The target was a YciI family protein from Weeksellaceae, possibly a single domain of it: MKYFIVNYTHPDEEGWKKFLQPHIDFLVDCVSKGYIYSSGPIMDSNVRSAMIIFSVESKAEAERLISEDPYTIHGQVGSCTIFEWTPLFGIMSNGTNEIPQELIS

The starting binder was a nanobody, numbered here sequentially along its chain: QVQLVESGGGLVQAGGTLKLSCAASGSISSFLQMAWYRQAPGKQRELVASIYSGGTTKYADSVKGRFTISKDNAENTLYLRMNSLKPEDTAVYYCKAIVLLDNRVYQYWGQGTQVTVSS

Predicted structure:
Amino acid sequence: MKYFIVNYTHPDEEGWKKFLQPHIDFLVDCVSKGYIYSSGPIMDSNVRSAMIIFSVESKAEAERLISEDPYTIHGQVGSCTIFEWTPLFGIMSNGTNEIPQELIS
Amino acid sequence: QVQLVESGGGLVQAGGTLKLSCAASGSISSFLQMAWYRQAPGKQRELVASIYSGGTTKYADSVKGRFTISKDNAENTLYLRMNSLKPEDTAVYYCKAIVLLDNRVYQYWGQGTQVTVSS
């Protein structure tokens, strides 16, 4: 299981609002299938933005989900970044709250 | 800027076979998704089949088992093999690509190729 942090921007406020409910339906479906570790709006940004952390087996699976998002389908994604991520510490972490030795060597 | 050019459409009898091609001006191995859409007269454009960067495919129920989407990364070409064609498959078929480049999402469409299935 791998994790991918995806950041979206939505520079068209009207388009963002129009497709919000289809996007929520997509997210709920992803949650039900175990594909989402966590998701939410990015507050205090200059442009309306969101973060989605996918929990999937590969980058290609994260890319598929991005391409199926109603916001993507309807041209409402301005900027999109994808980073593979490893949750080690925190309330949501599945880890040990330790740094694995292989990351220090 | 990606250009998509479809070819391989034409007139075919019901039960026949056609193979559509979509030549891309960029490297398709890095595209998030490529897809075939179709639009019959008086109807909305509808998804026919998708192929994703990892090779997974999806099909509309109306074409499943009859159509096959594939791609050739070396030739930067998307294909749609259409078997057991029906008059209901008559439409203009469009190639679509979804590309993530320089942290931006782009969608590109081809100009379309006509498929006509006679009864």

The target site combined a helical stretch from Glu63 to His74, a loop holding Gly75 and Val77, and a strand from Gly78 to Ile82. The binder's CDR1 and CDR2 faced the helical part, while CDR3 reached across to the strand. All structures and outcomes came from computation, and none was confirmed by experiment.

## Variant 1: position 53

The first substitution was Ser53 to Ile in CDR2, where the serine had hydrogen bonded to the target's Glu63. Computed binding went down sharply, and the binder could not be placed reliably. Isoleucine has no hydroxyl, and these surroundings probably offered nothing to make up for the lost bond.

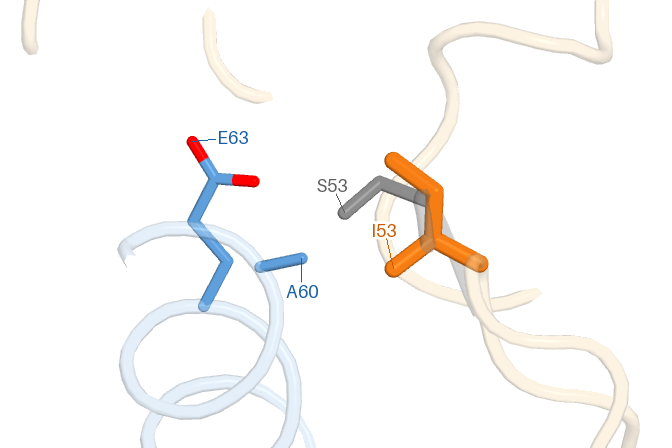
Ser53 to Ile near Ala60 and Glu63, with the old side chain gray, the new one orange and target residues blue. These views use one predicted model apiece and draw its polar contacts as dashes; the discussion ignores those that don't recur across predictions.

## Variant 2: position 53

Ser53 to Lys replaced the same partner of the target's Glu63. The predicted effect was strongly negative, with no dependable pose. Lysine can pair with glutamate, but its long side chain may have overshot a spot that serine fitted.

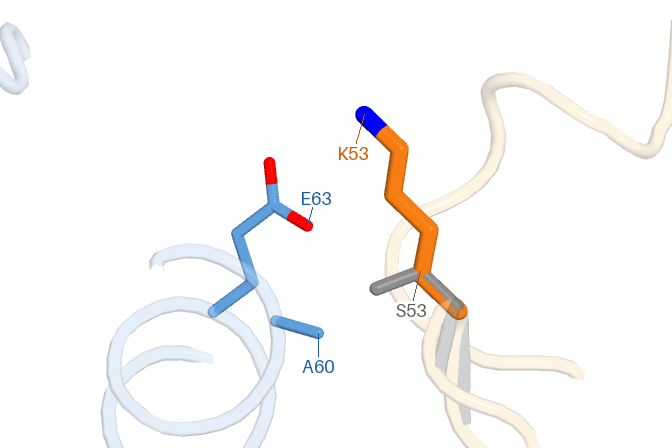
Ser53 to Lys, overlaid on the earlier pose, near the target's Ala60 and Glu63.

## Variant 3: positions 32, 102 and 103

This variant combined Leu32 to Trp, Asp102 to Asn and Asn103 to Asp. Leu32 had rested against the target's Glu63, and Asp102 had no stable partner. Asn103 had hydrogen bonded through its backbone to the target's Ser79 and Cys80 and leaned on Thr81.

The combination was expected to hurt badly, and the pose became uncertain. A new charge beside the strand was one possible cause, though the substitutions could not be separated.

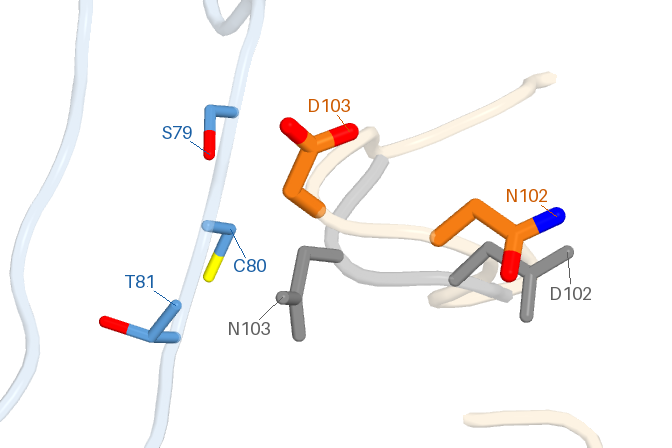
Asn103 to Asp and Asp102 to Asn, overlaid on the earlier pose, with the target's Ser79, Cys80 and Thr81.

## Variant 4: positions 32, 52 and 96

Next came Leu32 to Tyr, Tyr52 to Trp and Lys96 to Arg. On the target, Leu32 had touched Glu63, Tyr52 had lain against Arg64 and Glu68 while hydrogen bonding to the latter, and Lys96 had grazed Ile73.

Computed binding fell steeply, leaving no trustworthy placement. Every side chain grew, so crowding was plausible.

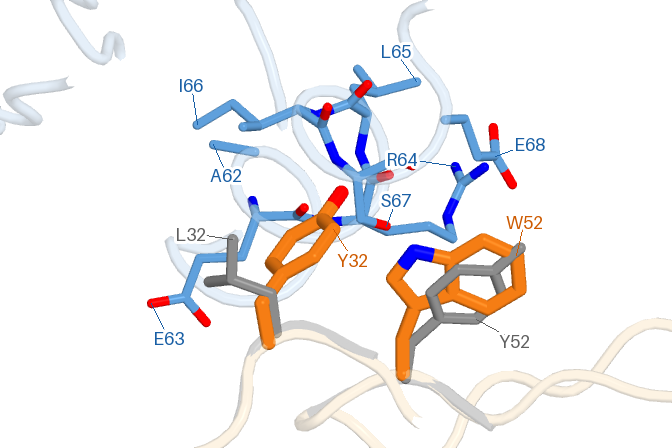
Leu32 to Tyr and Tyr52 to Trp, overlaid on the earlier pose, beside target residues Ala62 to Glu68.

## Variant 5: positions 32, 100 and 103

Leu32 to His came with Leu100 to Phe and Asn103 to Asp. Leu32 had met the target's Glu63, Leu100 had covered Cys80 and Ile82, and Asn103 had run along Ser79 to Thr81.

The predicted effect was heavily negative, and no clear pose emerged. Aspartate at 103 recurred from variant 3, but either new ring could also have been responsible.

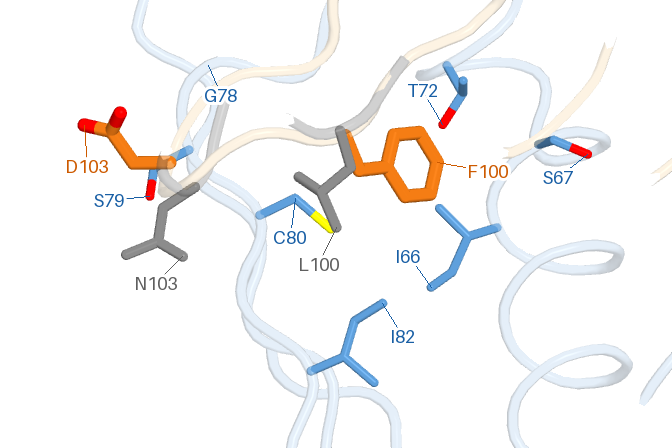
Asn103 to Asp and Leu100 to Phe, overlaid on the earlier pose, near target residues including Ser79, Cys80 and Ile82.

## Variant 6: position 52

Tyr52 to Arg removed the ring lying against the target's Arg64 and Glu68. Computed binding went far down, without a settled pose. Arginine might have paired with Glu68, but it also brought positive charge toward Arg64 and probably lost the ring's fit.

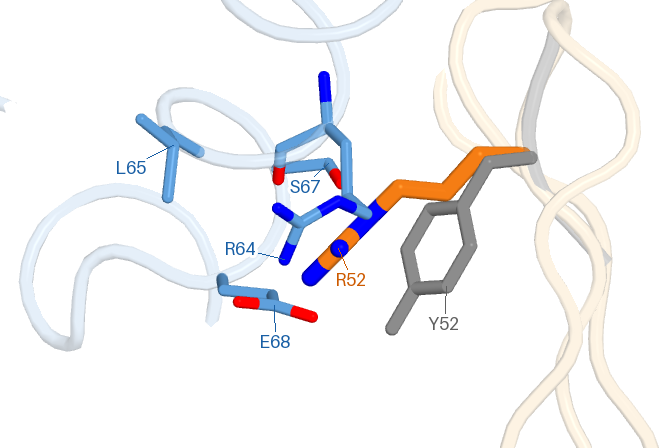
Tyr52 to Arg, overlaid on the earlier pose, near the target's Arg64, Ser67 and Glu68.

## Variant 7: position 100

Leu100 to Ile altered the CDR3 side chain covering the target's Cys80 and Ile82. It was expected to hurt greatly, and the placement became unreliable. Both residues are equally large and nonpolar, so branching closer to the backbone may have disturbed the loop or its packing.

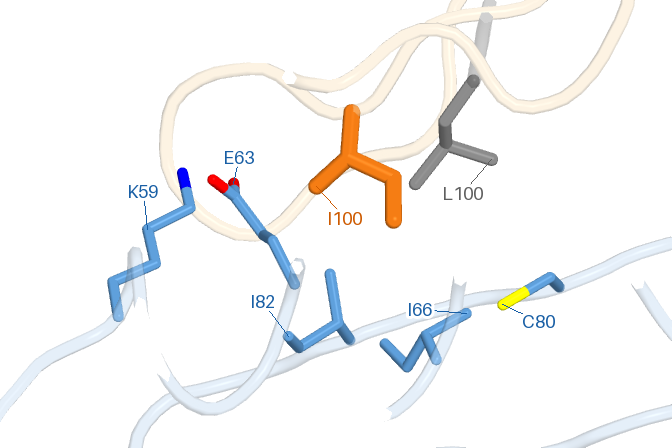
Leu100 to Ile near target residues including Ile66, Cys80 and Ile82.

## Variant 8: position 52

Tyr52 to His put a smaller ring where tyrosine had met the target's Arg64 and Glu68. The predicted effect was large and negative, with the pose unresolved. Histidine perhaps lacked the reach to keep the hydrogen bond to Glu68.

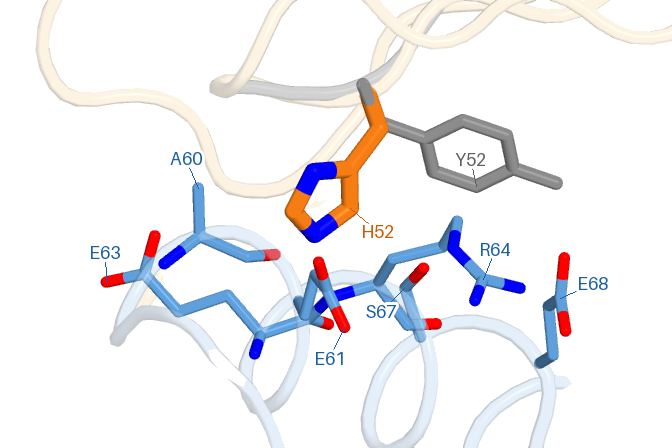
Tyr52 to His, overlaid on the earlier pose, near target residues including Arg64, Ser67 and Glu68.

## Variant 9: position 52

Tyr52 to Pro again replaced the partner of the target's Arg64 and Glu68. Computed binding dropped a long way, and no credible pose remained. Proline offers neither an aromatic face nor a hydroxyl, and it may also have distorted CDR2.

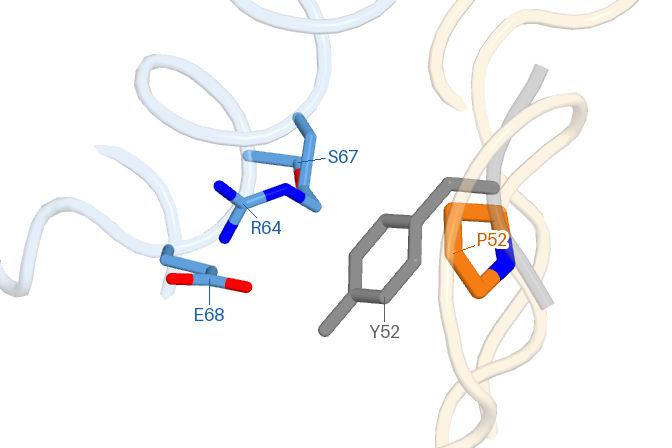
Tyr52 to Pro beside the target's Arg64, Ser67 and Glu68.

## Variant 10: positions 32, 53 and 107

This variant joined Leu32 to Trp, Ser53 to Ile and Gln107 to Asp. Leu32 and Ser53 had both engaged the target's Glu63, and Gln107 had hydrogen bonded to the backbone of Thr72 and Ile73. Computed binding went up, and the variant replaced the starting design as the current lead.

Trp32 hydrogen bonded to the target's Glu63 and spread over Ile66, Ser67, Thr72 and Cys80. Ile53 rested on Glu63, while Asp107 only brushed Thr72, Ile73 and Gly75. The binder's Lys96 gained a hydrogen bond to the Ile73 backbone, and Val105 paired its backbone with Gly78. Lost were the bonds from the binder's Gln33 to Ser67 and from Asn103 to Ser79.

The broad tryptophan ring, bridging helix and strand, may have compensated for the serine whose removal was so costly in variant 1. No substitution could take sole credit, however.

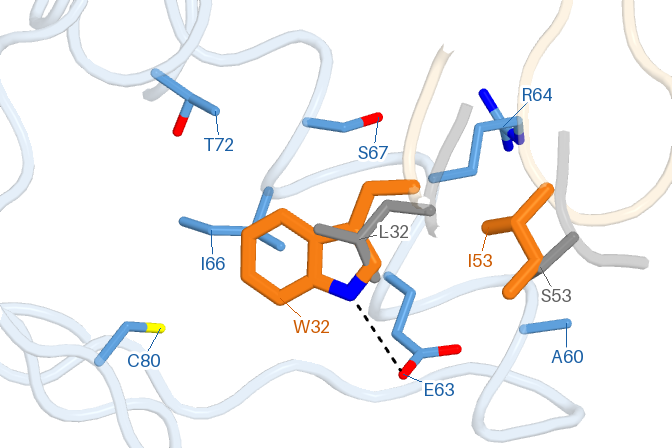
Leu32 to Trp and Ser53 to Ile among target residues including Glu63, Ile66, Ser67, Thr72 and Cys80.

## Variant 11: positions 53, 100 and 103

The current lead received Ile53 to Pro, Leu100 to Tyr and Asn103 to Ser. These had touched the target's Glu63, Cys80, and Cys80 with Thr81, respectively.

Together they were expected to hurt severely, and the pose was indeterminate. Proline could have bent CDR2, or the other changes could have loosened CDR3 from the strand.

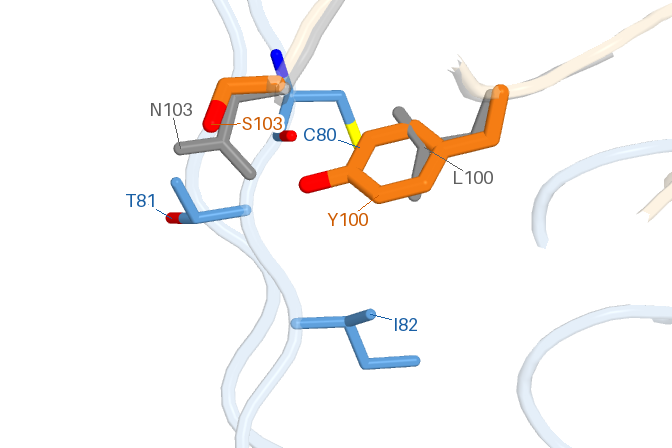
Asn103 to Ser and Leu100 to Tyr, overlaid on the earlier pose, with the target's Cys80, Thr81 and Ile82.

## Variant 12: positions 100, 103 and 105

Leu100 to Ile, Asn103 to Ser and Val105 to Leu all fell in CDR3. Leu100 and Asn103 had held the target's strand at Cys80, while Val105 had touched Val77 and bonded to the Gly78 backbone.

The predicted effect was sharply negative, with no reliable placement. Isoleucine at 100 had already been costly alone and may have sufficed here.

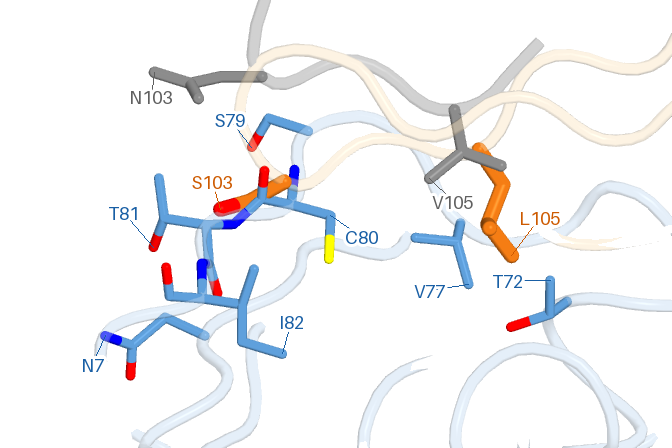
Asn103 to Ser and Val105 to Leu, overlaid on the earlier pose, near target residues including Val77, Cys80 and Thr81.

## Variant 13: position 99

Val99 to Thr changed a CDR3 residue with no lasting target contact. The predicted effect was positive, and this became the current lead.

Thr99 had no steady partner either. Elsewhere, the binder's Trp32 reached the target's Ile82 and Gln33 regained its bond to Ser67, while Val105 lost its backbone bond to Gly78. The contacts did not directly explain the gain, which may have reflected a subtle change in loop shape.

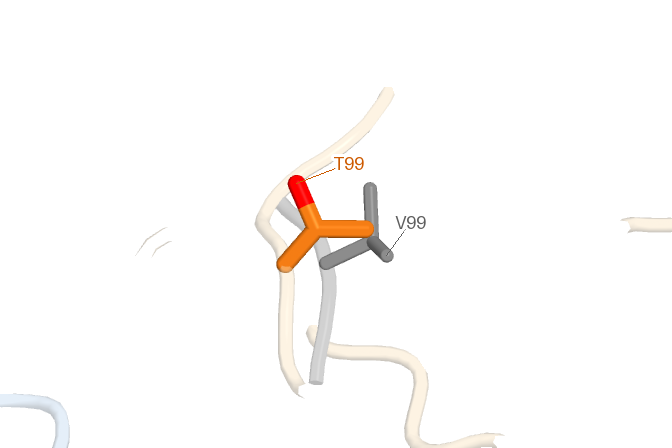
Val99 to Thr, with no target residue near enough to draw.

## Variant 14: position 103

Asn103 to Asp now came alone, at the residue that bonded to the target's Cys80 backbone and leaned on Thr81. Computed binding went down drastically, and the pose became doubtful. The two side chains are nearly the same shape, so the added charge or lost amide was the likely cause. This may also have contributed in variants 3 and 5.

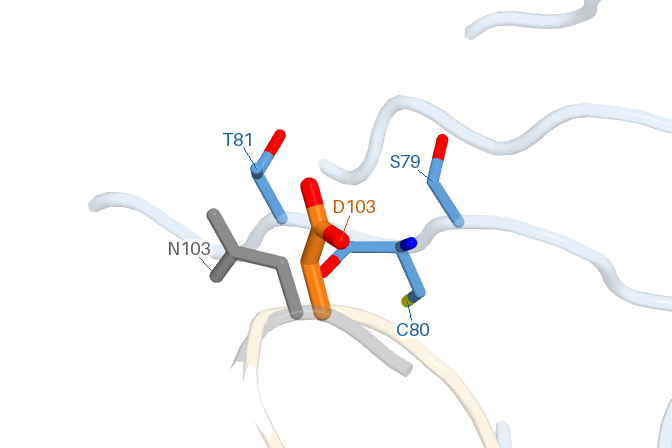
Asn103 to Asp, overlaid on the earlier pose, beside the target's Ser79, Cys80 and Thr81.

## Variant 15: positions 52, 56 and 96

Tyr52 to Arg was combined with Thr56 to Gln and Lys96 to Val. Tyr52 had engaged the target's Arg64 and Glu68, Thr56 had touched Arg64, and Lys96 had bonded to the Ile73 backbone. The set was expected to hurt substantially.

The binder moved to a different pose. Arg52 hydrogen bonded to the target's Ser45 backbone but lay against the like-charged Arg48. Gln56 skimmed Met43 to Asn46, and Val96 had no steady contact. Losing several anchors together probably released the original site.

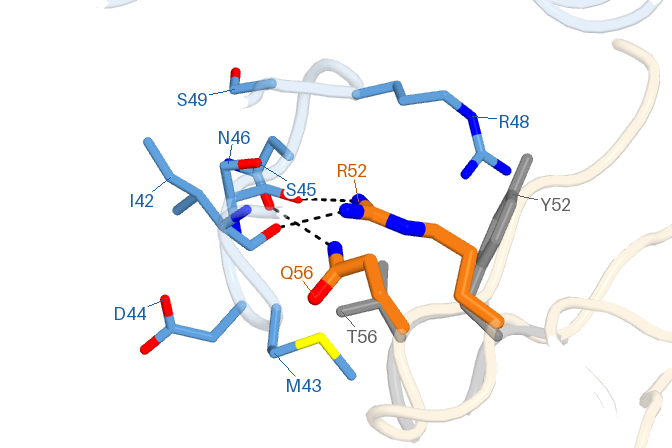
Tyr52 to Arg and Thr56 to Gln, with the old binder overlaid on the new pose, near target residues including Ser45 and Arg48.

## Variant 16: position 33

Gln33 to Ala removed a CDR1 side chain that had hydrogen bonded to the target's Ser67, including its backbone. The substitution was expected to help, and it was carried into the current lead.

Ala33 only grazed the target's Ile73, but the binder's framework now joined in: Tyr37 bonded to the Ile73 backbone, and Leu47 settled against that residue. Trp32 gained contact with the target's Cys80 while leaving Glu63, and Tyr52 left Arg64. The smaller side chain probably let the binder close around Ile73, outweighing the lost bonds.

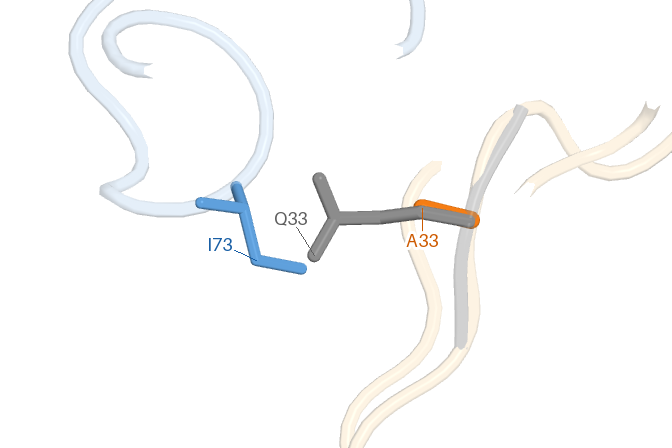
Gln33 to Ala, with the old binder overlaid on the new pose, beside the target's Ile73.

## Variant 17: positions 35, 96 and 103

This variant carried Ala35 to Val, Lys96 to His and Asn103 to Ile. Ala35 had lightly touched the target's Ile73, Lys96 had bonded to its backbone, and Asn103 had met Cys80 and Thr81.

Computed binding plunged, and no convincing pose was found. Crowding near Ile73, loss of lysine's reach or a disturbed strand pairing could each have contributed.

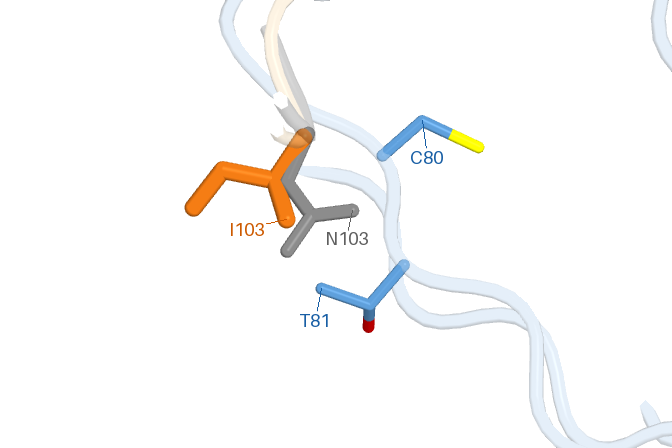
Asn103 to Ile beside the target's Cys80 and Thr81.

## What this target wanted

The best design was variant 16: QVQLVESGGGLVQAGGTLKLSCAASGSISSFWAMAWYRQAPGKQRELVASIYIGGTTKYADSVKGRFTISKDNAENTLYLRMNSLKPEDTAVYYCKAITLLDNRVYDYWGQGTQVTVSS

It carried Leu32 to Trp, Gln33 to Ala, Ser53 to Ile, Val99 to Thr and Gln107 to Asp. Its computed binding was far above that of the start, and its interface was predicted with confidence.

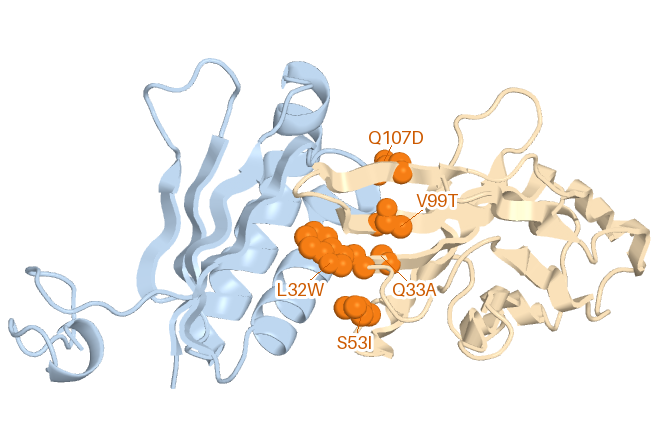
The final complex, with the target pale blue, the binder pale orange and side chains that differ from the start as orange spheres.

The predictions favored a broad aromatic at binder position 32, where tryptophan spanned the target's Ile66, Ser67, Cys80 and Ile82, although its benefit was never isolated. They favored a small residue at 33, with the binder's Leu47, Ser50 and Ile98 enclosing the target's Ile73 and with Tyr37 and Lys96 bonding to its backbone. In CDR2, Tyr52 lay against the target's Ser67 and Glu68, and Thr56 hydrogen bonded to Glu68. In CDR3, neutral Asn103 and compact Val105 paired their backbones with the target's Cys80 and Gly78, and threonine was preferred to valine at 99.

The predictions argued against replacing Tyr52, putting isoleucine in place of Leu100, or adding negative charge at 103. They also disfavored lysine at 53, and accepted isoleucine there only alongside other substitutions. Overall, they favored a close fit around the target's Ile73 and preserved backbone pairing along its strand over new charges aimed at its glutamates.